# Designing a minibinder for a DUF2778 protein

The target is a DUF2778 domain-containing protein from Pseudomonadota, or possibly one domain of it.

Target sequence: MYYKNMGADLGFNILEQTLNGEIDGVSISAHAVSGGRAGSKAPGAENPILANNPYLTSVKKQGKRAGGPLIMGLYTLRTHEKRANWIRLIPYADNRMRGRAGFAIHGRGARGSDGCIVPTDFNVVKLLHSLVASREASGAAAPILAVYAVGDFDVLDRRLAEWSATA

Starting binder, 78 residues: SLEALLYIRRKYREVMSGELPSIELQNIYYEVMEEIRKEKKSNEEIIELFKELFREAASEVKFSEEERKKIEEFLSLL

Folding the sequences together gives this model.
């Protein structure tokens, strides 16, 4: 478990599109997508060139840095003051965010996200919200999420080629 | 150019395929790759720019002794 070695409770592996971990004895294992809103060709689908491609973290296809996956790094998880089922991702201070901000785990991504992590099963979002809220209510430390891109280098090579073609 | 990007990626893969890189190293690698993509320079100049930017970014992070050795190995192959 790569994320455990990083001191995290959850891991989001960009390449495998998996959100995995454990909070207070509750296991998480879910498919999730990060990015892909910019240039999406179908309602309810992310742009397959942009989504989950670690080489596309600063692409400004629509005049903003949105479009690619969440930047690799460590984040703490917090509830949102006003939005139910919206889990804020607070980057560690030394995480190089490249001017991108305002990330969360949430549902209802019609055409992907601008970098937020969107589990395909909304029940995962509700579960995470309840677990994070429980930590806040008890004064326990916020859960930690590691975001990373490890796995098959052949997949990474394909992503680099796709990224190069977007120039 | 694409050739320089692919060359850098091959050397990164060569060093990082065994023992997985830290998240901080991954963050820096992808950031610098994205930065050099913008440049209109010769392949040699792109590779030298990558090394310069990578060293600069890496100097801001406290890596373990083991990972510092991996970083120097990677840069020496370029």
């Amino acid at each position: 478990m790569y994320y455990k070695n990083m001191g995290a409770d959850l891991g989001f592996n960009i390449l495998e599109q998996t959100l995995n971990g454990e909070i207070d004895g509750v296991s998480i294992s879910a498919h999730a997508v990060s990015g892909g809103r910019a240039g999406s060709k179908a309602p309810g689908a992310e742009n397959p060139i942009l989504a989950n491609n670690p080489y596309l973290t600063s692409v400004k296809k629509q005049g903003k840095r949105a479009g690619g996956p969440l930047i690799m790094g460590l984040y703490t998880l917090r509830t949102h003051e006003k939005r139910a089922n919206w889990i804020r991702l607070i980057p560690y201070a030394d995480n190089r965010m490249r001017g991108r901000a305002g990330f969360a785990i949430h549902g209802r991504g019609a055409r992907g996200s601008d970098g937020c992590i969107v589990p395909t099963d909304f029940n995962v979002v509700k579960l995470l919200h309840s677990l994070v809220a429980s930590r806040e209510a008890s004064g326990a430390a916020a859960p930690i999420l590691a975001v990373y891109a490890v796995g098959d280098f052949d997949v990474l090579d394909r992503r680099l080629a796709e990224w190069s073609a977007t120039a | 150019s694409l050739e320089a990007l692919l060359y850098i990626r091959r050397k990164y893969r060569e060093v990082m395929s065994g023992e997985l890189p830290s998240i901080e190293l991954q963050n820096i690698y992808y950031e610098v790759m994205e930065e050099i993509r913008k440049e209109k320079k010769s392949n040699e100049e792109i590779i030298e720019l990558f090394k310069e930017l990578f060293r600069e970014a890496a100097s801001e992070v406290k890596f373990s002794e083991e990972e510092r050795k991996k970083i120097e190995e990677f840069l020496s192959l370029l």

The target's site includes a largely nonpolar patch (Y2, M6, P54, Y55, M72, V150), two positively charged loop residues (R96, R98), and a helix mixing hydrophobic F153, L160 and W163 with acidic D154 and D157.

Every structure and binding effect here comes from computation, not experiment. Each trial makes substitutions in the current lead, initially the starting binder, and is judged against it. Only improvements are carried forward.

## Trial 1

Problem: Does L6H+R13W+Y30V compromise recognition of the target?

Solution: Yes, predicted recognition is severely compromised. In the current lead, L6 touches target L160, R13 pairs with target D154 and D157, and Y30 rests against target P54, Y55 and M72. The variant cannot be placed reliably, so lost charge pairing and poorer nonpolar packing are only plausible causes.

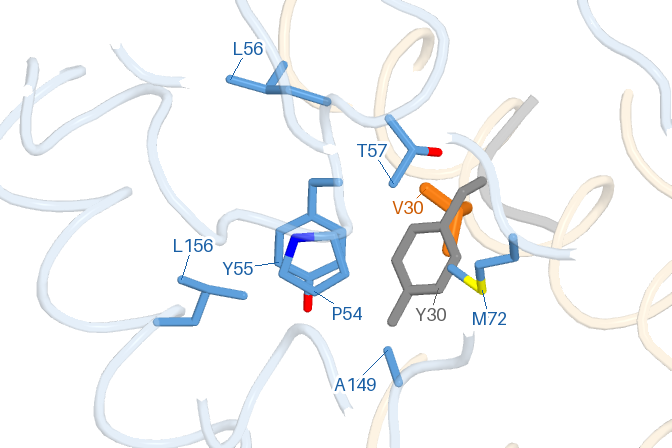
Y30V, with the old side chain gray, the new one orange, and target residues including P54, Y55 and M72 blue. Only one of the repeated predictions is pictured each time, with dashes for its possible hydrogen bonds; the text counts only contacts that most of the models share.

## Trial 2

Problem: How would you characterise the effect of R9W+S17A+P21N on binding?

Solution: Unfavourable: predicted binding suffers greatly, and no dependable binding arrangement emerges. Binder R9 ordinarily forms a salt bridge with target D157, which tryptophan cannot do. Binder S17 touches target F153, while binder P21 makes a backbone hydrogen bond to target Y2. Replacing proline may also loosen this loop.

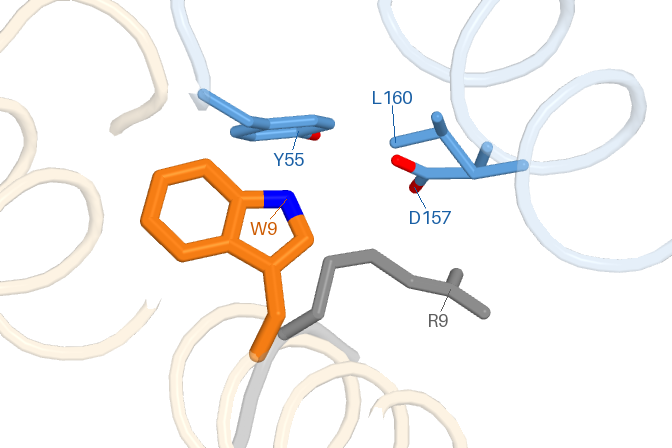
R9W beside target Y55, D157 and L160.

## Trial 3

Problem: What is the binding outcome of R13H+Q26G+E31D?

Solution: A predicted reduction. Binder H13 still touches target F153 but loses arginine's salt bridges to D154 and D157. Binder G26 gives up glutamine's hydrogen bonds to target Y2 and the A149 backbone. Binder D31 pairs with both target R96 and R98, so the other two substitutions look more costly, although none is tested alone.

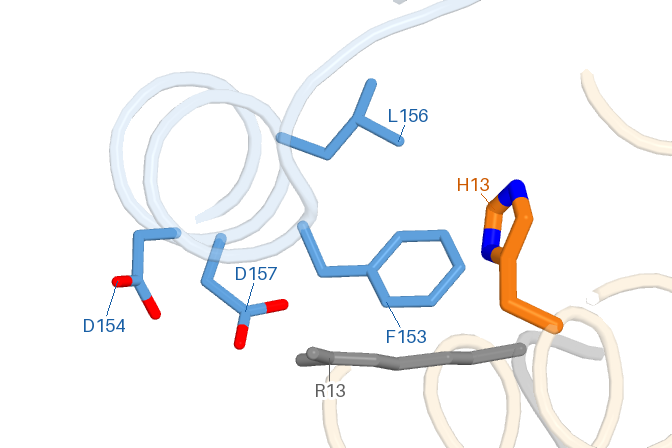
R13H beside target F153, D154 and D157.

## Trial 4

Problem: Does R9S+Y30L+A57R make this binder stickier to the target?

Solution: No, it is predicted to be less sticky. Binder S9 offers target D157 a hydrogen bond in place of a salt bridge. Binder L30 keeps tyrosine's contacts with target P54 and Y55 but misses M72. Where alanine grazes target R96, binder R57 brings positive charge near R96 and R98, probably causing repulsion.

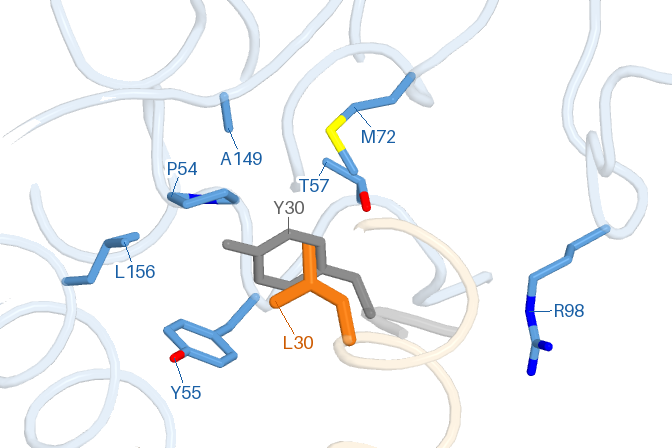
Y30L beside target P54, Y55 and M72.

## Trial 5

Problem: What is the net effect on binding of adding S17A+L20P+A57V to the current lead?

Solution: A net gain in predicted binding. Binder V57 sits against target R96, which alanine scarcely reaches. Binder P20 preserves leucine's contacts with target Y2 and V150, while binder A17 has less contact than serine with target F153. Valine's added packing and a loop stiffened by proline may both help, but their effects cannot be separated. This variant becomes the current lead.

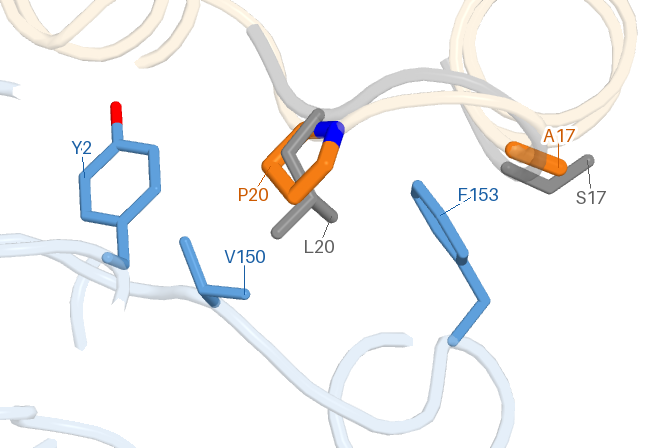
L20P+S17A beside target Y2, V150 and F153.

## Trial 6

Problem: Is I23H+Q26I+M33L beneficial, detrimental or neutral?

Solution: Strongly detrimental in the prediction, which yields no trustworthy complex. In the current lead, I23 nestles among target Y2, M6, M72, G73 and A146, Q26 hydrogen-bonds to target Y2 and A149, and M33 touches target Y55 and L160. Polar histidine probably suits the nonpolar pocket poorly, and isoleucine's side chain cannot replace glutamine's hydrogen bonds.

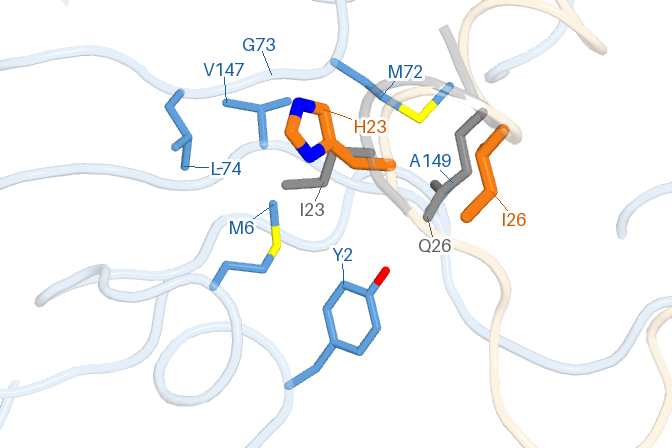
I23H+Q26I beside target Y2, M6, M72 and A149.

## Trial 7

Problem: Does N27D+Y29F+V57Y compromise recognition of the target?

Solution: Yes, modelled recognition is badly compromised. Binder N27 hydrogen-bonds to target R98 and the backbones of M72 and R96, whereas aspartate pairs with target R65 instead. Lacking a hydroxyl, binder F29 trades a hydrogen bond with target Y55 for contact with L56. Binder Y57 loses valine's contact with target R96, perhaps because it is too bulky.

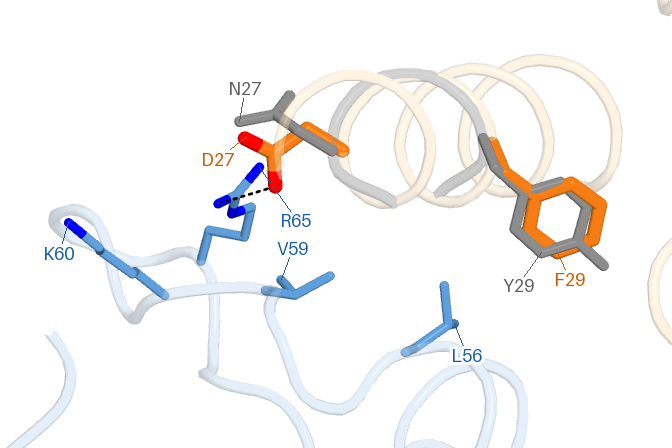
N27D+Y29F beside target L56 and R65, with the old binder superimposed on the new pose.

## Trial 8

Problem: How would you characterise the effect of L2A+N27Q+Y29H on binding?

Solution: Unfavourable: predicted binding suffers. Binder Q27 keeps the hydrogen bond to target M72 but loses those to R96 and R98, suggesting that length matters as well as the amide group. Binder H29 loses tyrosine's hold on target Y55. Binder position 2 only skims the target with either residue.

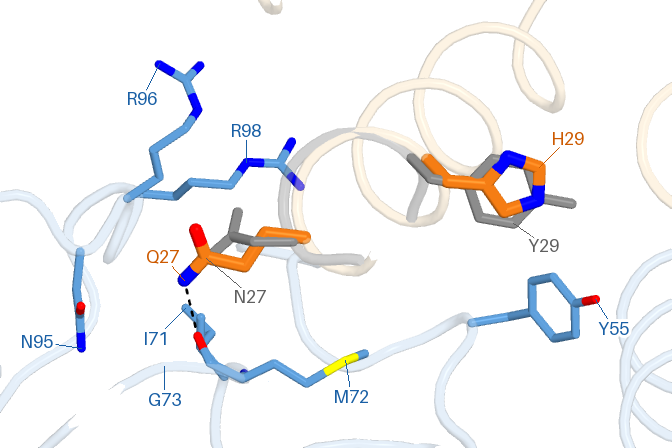
N27Q+Y29H beside target Y55, M72, R96 and R98.

## Trial 9

Problem: What is the binding outcome of Q26E+Y30R+E31P?

Solution: A large predicted reduction, with the binder's placement left uncertain. Glutamate lacks the amide that binder Q26 presents to target Y2 and A149. Arginine introduces charge where binder Y30 covers target P54, Y55 and M72. Proline removes the acid pairing binder E31 with target R96 and R98, and may distort the binder's second helix.

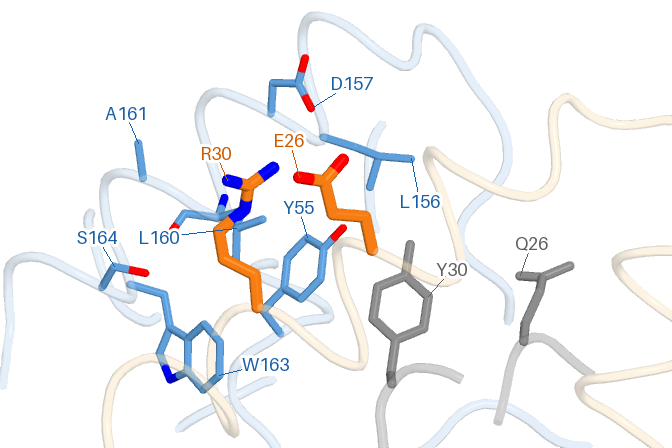
Q26E+Y30R superimposed on the earlier design's pose, with target Y55, D157, L160 and W163.

## Trial 10

Problem: Does R13Q+P21V+E31L make this binder stickier to the target?

Solution: No, it is computed to be less sticky. Binder Q13 and L31 still touch target F153 and R98, respectively, but the salt bridges to target D154, R96 and R98 disappear. Binder V21 retains the backbone hydrogen bond to target Y2. Lost charge pairing is a likely explanation.

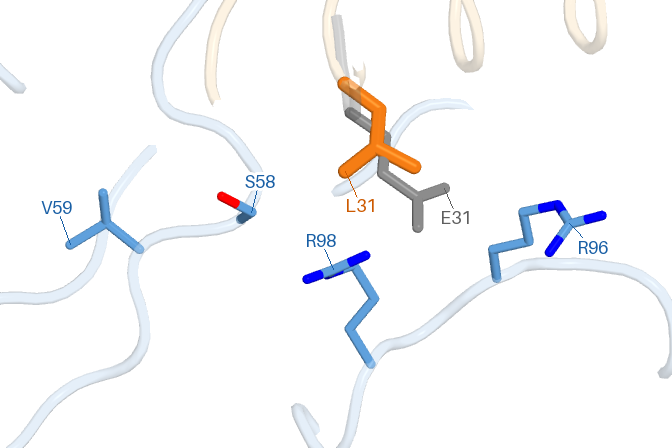
E31L beside target R96 and R98.

## Trial 11

Problem: What is the net effect on binding of adding R9M+Y12H+E31L to the current lead?

Solution: A large net loss in predicted binding, without a reliable model of the complex. Methionine cannot reproduce binder R9's salt bridge to target D157, and histidine offers a smaller ring where binder Y12 meets target F153. E31L also appears in the milder loss of trial 10, suggesting that R9M, Y12H or both add damage.

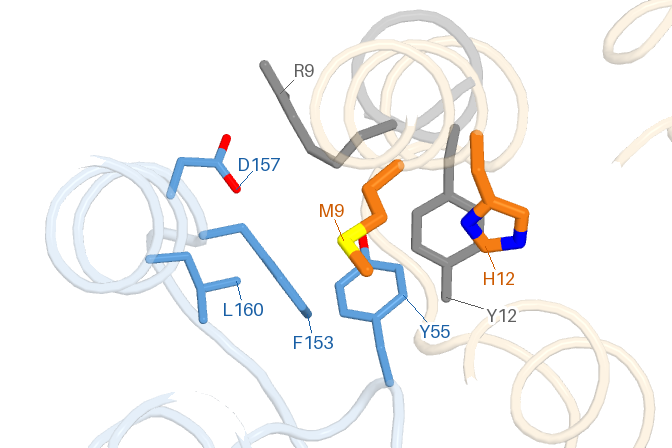
R9M+Y12H beside target F153, D157 and L160.

## Trial 12

Problem: Is L5F+N27F+E31R beneficial, detrimental or neutral?

Solution: Highly detrimental to predicted binding, and the new contacts cannot be assigned. Phenylalanine cannot make binder N27's side-chain hydrogen bonds, and adds bulk where binder L5 meets target L160. Reversing binder E31's charge probably turns attraction to target R96 and R98 into repulsion.

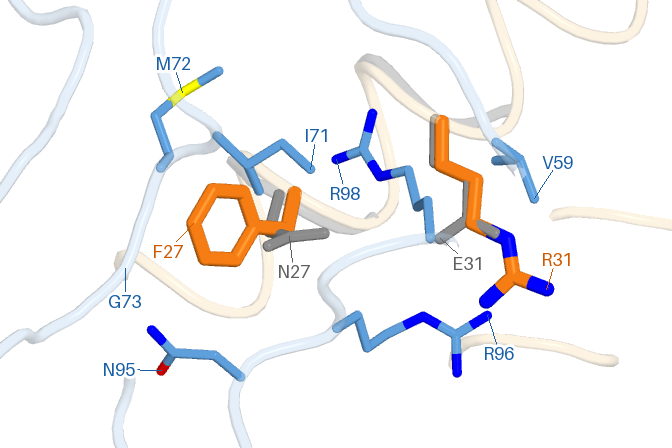
N27F+E31R superimposed on the earlier design's pose, beside target M72, R96 and R98.

## Trial 13

Problem: Does M16P+E31D+R37K compromise recognition of the target?

Solution: Yes, predicted recognition falls sharply, leaving no convincing bound structure. Binder M16 hardly contacts target F153, but proline could disturb the binder's first helix. Lysine may fail to reproduce binder R37's hydrogen bonds to target T166 and the W163 backbone. E31D preserves charge and forms salt bridges in trial 3, making it a less obvious culprit.

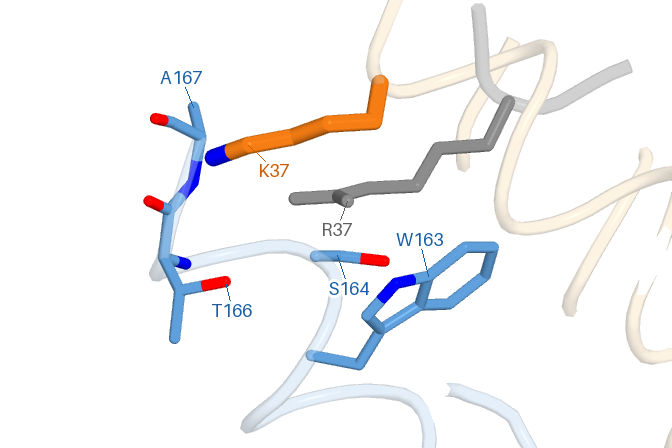
R37K superimposed on the earlier design's pose, beside target W163, T166 and A167.

## Trial 14

Problem: How would you characterise the effect of L5K+R9H+E31K on binding?

Solution: Unfavourable: modelled binding suffers heavily. Binder K31 still touches target R98 but cannot form glutamate's salt bridges. Binder H9 hydrogen-bonds to target Y55 and D157 without arginine's salt bridge, and binder K5 touches target W163 instead of L160. The new contacts apparently fail to offset the poorer charge match.

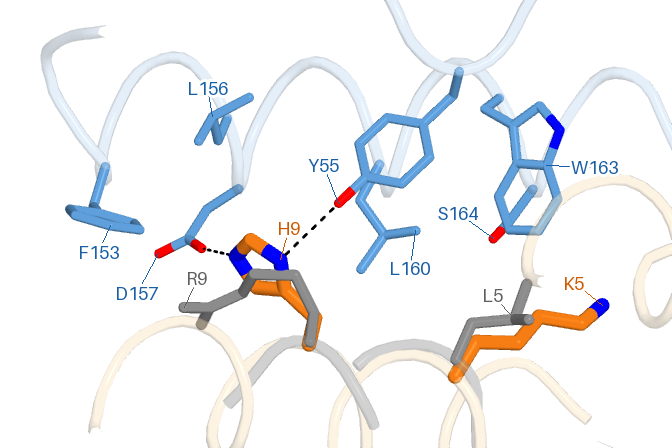
R9H+L5K beside target Y55, D157, L160 and W163.

## Trial 15

Problem: What is the binding outcome of I28L+E31D+E60V?

Solution: A steep predicted reduction. Binder D31 keeps the salt bridges to target R96 and R98. However, target R96 loses its salt bridge with binder position 60 and its faint contact with binder position 28. Binder N27 also loses its hydrogen bonds to both target arginines. The wider polar network therefore seems to matter, beyond one well-matched charge.

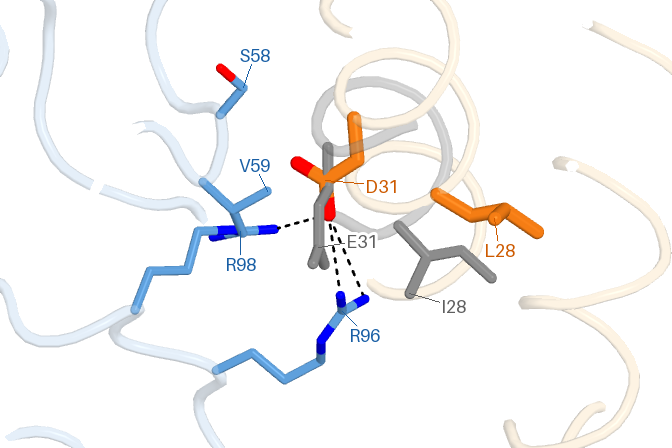
E31D+I28L beside target R96 and R98.

## Trial 16

Problem: Does Y7K+M16Y+K69R make this binder stickier to the target?

Solution: Yes, it is predicted to be stickier. Binder positions 7 and 69 make no lasting target contact before or after, and Y16, like methionine, only brushes target F153. Elsewhere, binder M33 gains contact with target W163, while binder E34 loses packing against target T57. These small shifts do not clearly explain the gain. This variant becomes the current lead.

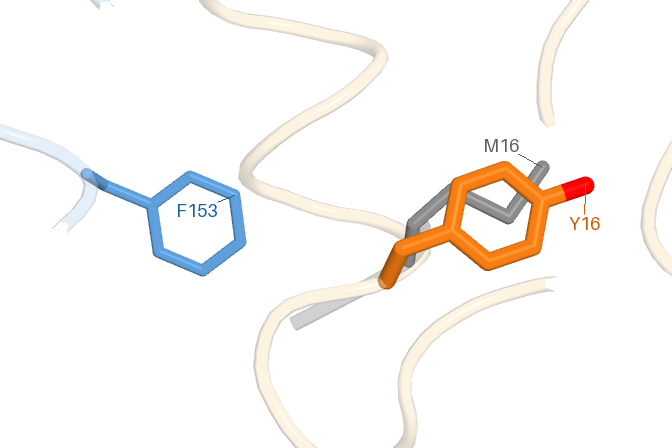
M16Y beside target F153.

## What this target wants from a binder

The best design carries Y7K+M16Y+S17A+L20P+A57V+K69R, from trials 5 and 16, and is predicted to bind far better than the starting binder.

Final sequence: SLEALLKIRRKYREVYAGEPPSIELQNIYYEVMEEIRKEKKSNEEIIELFKELFREVASEVKFSEEERRKIEEFLSLL

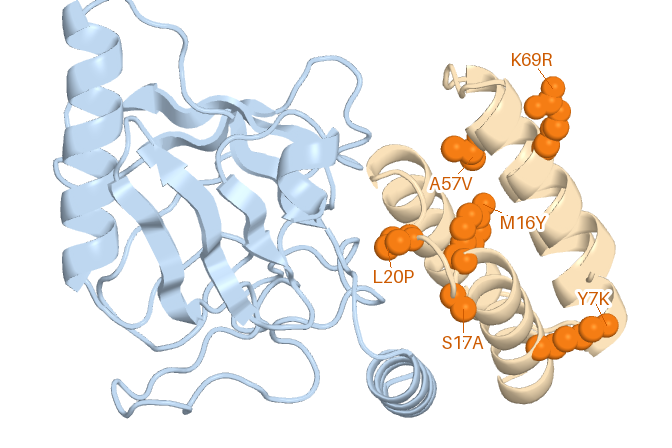
The whole final complex, with the target pale blue, the binder pale orange, and side chains that differ from the start as orange spheres.

Because substitutions come in groups, preferences at single positions are inferences. The predictions favour a second binder helix with hydrophobic I23 in the pocket by target Y2 and M72, aromatic Y30 and nonpolar M33 against target Y55, and the amides Q26 and N27 bonding to the target backbone. Further along, binder E34 engages target S58 and R98, and binder R37 holds target W163 and T166.

They also favour complementary charges: binder R9 and R13 facing target D154 and D157, and binder E31 and E60 facing the target's R96 and R98 loop. Compact nonpolar residues, P20 and V57, appear to suit the binder's side of the interface.

The predictions argue against removing or reversing those charges, replacing the amides, exchanging binder Y30 for a nonaromatic residue, putting arginine or tyrosine at binder position 57, and introducing proline into the binder's helices.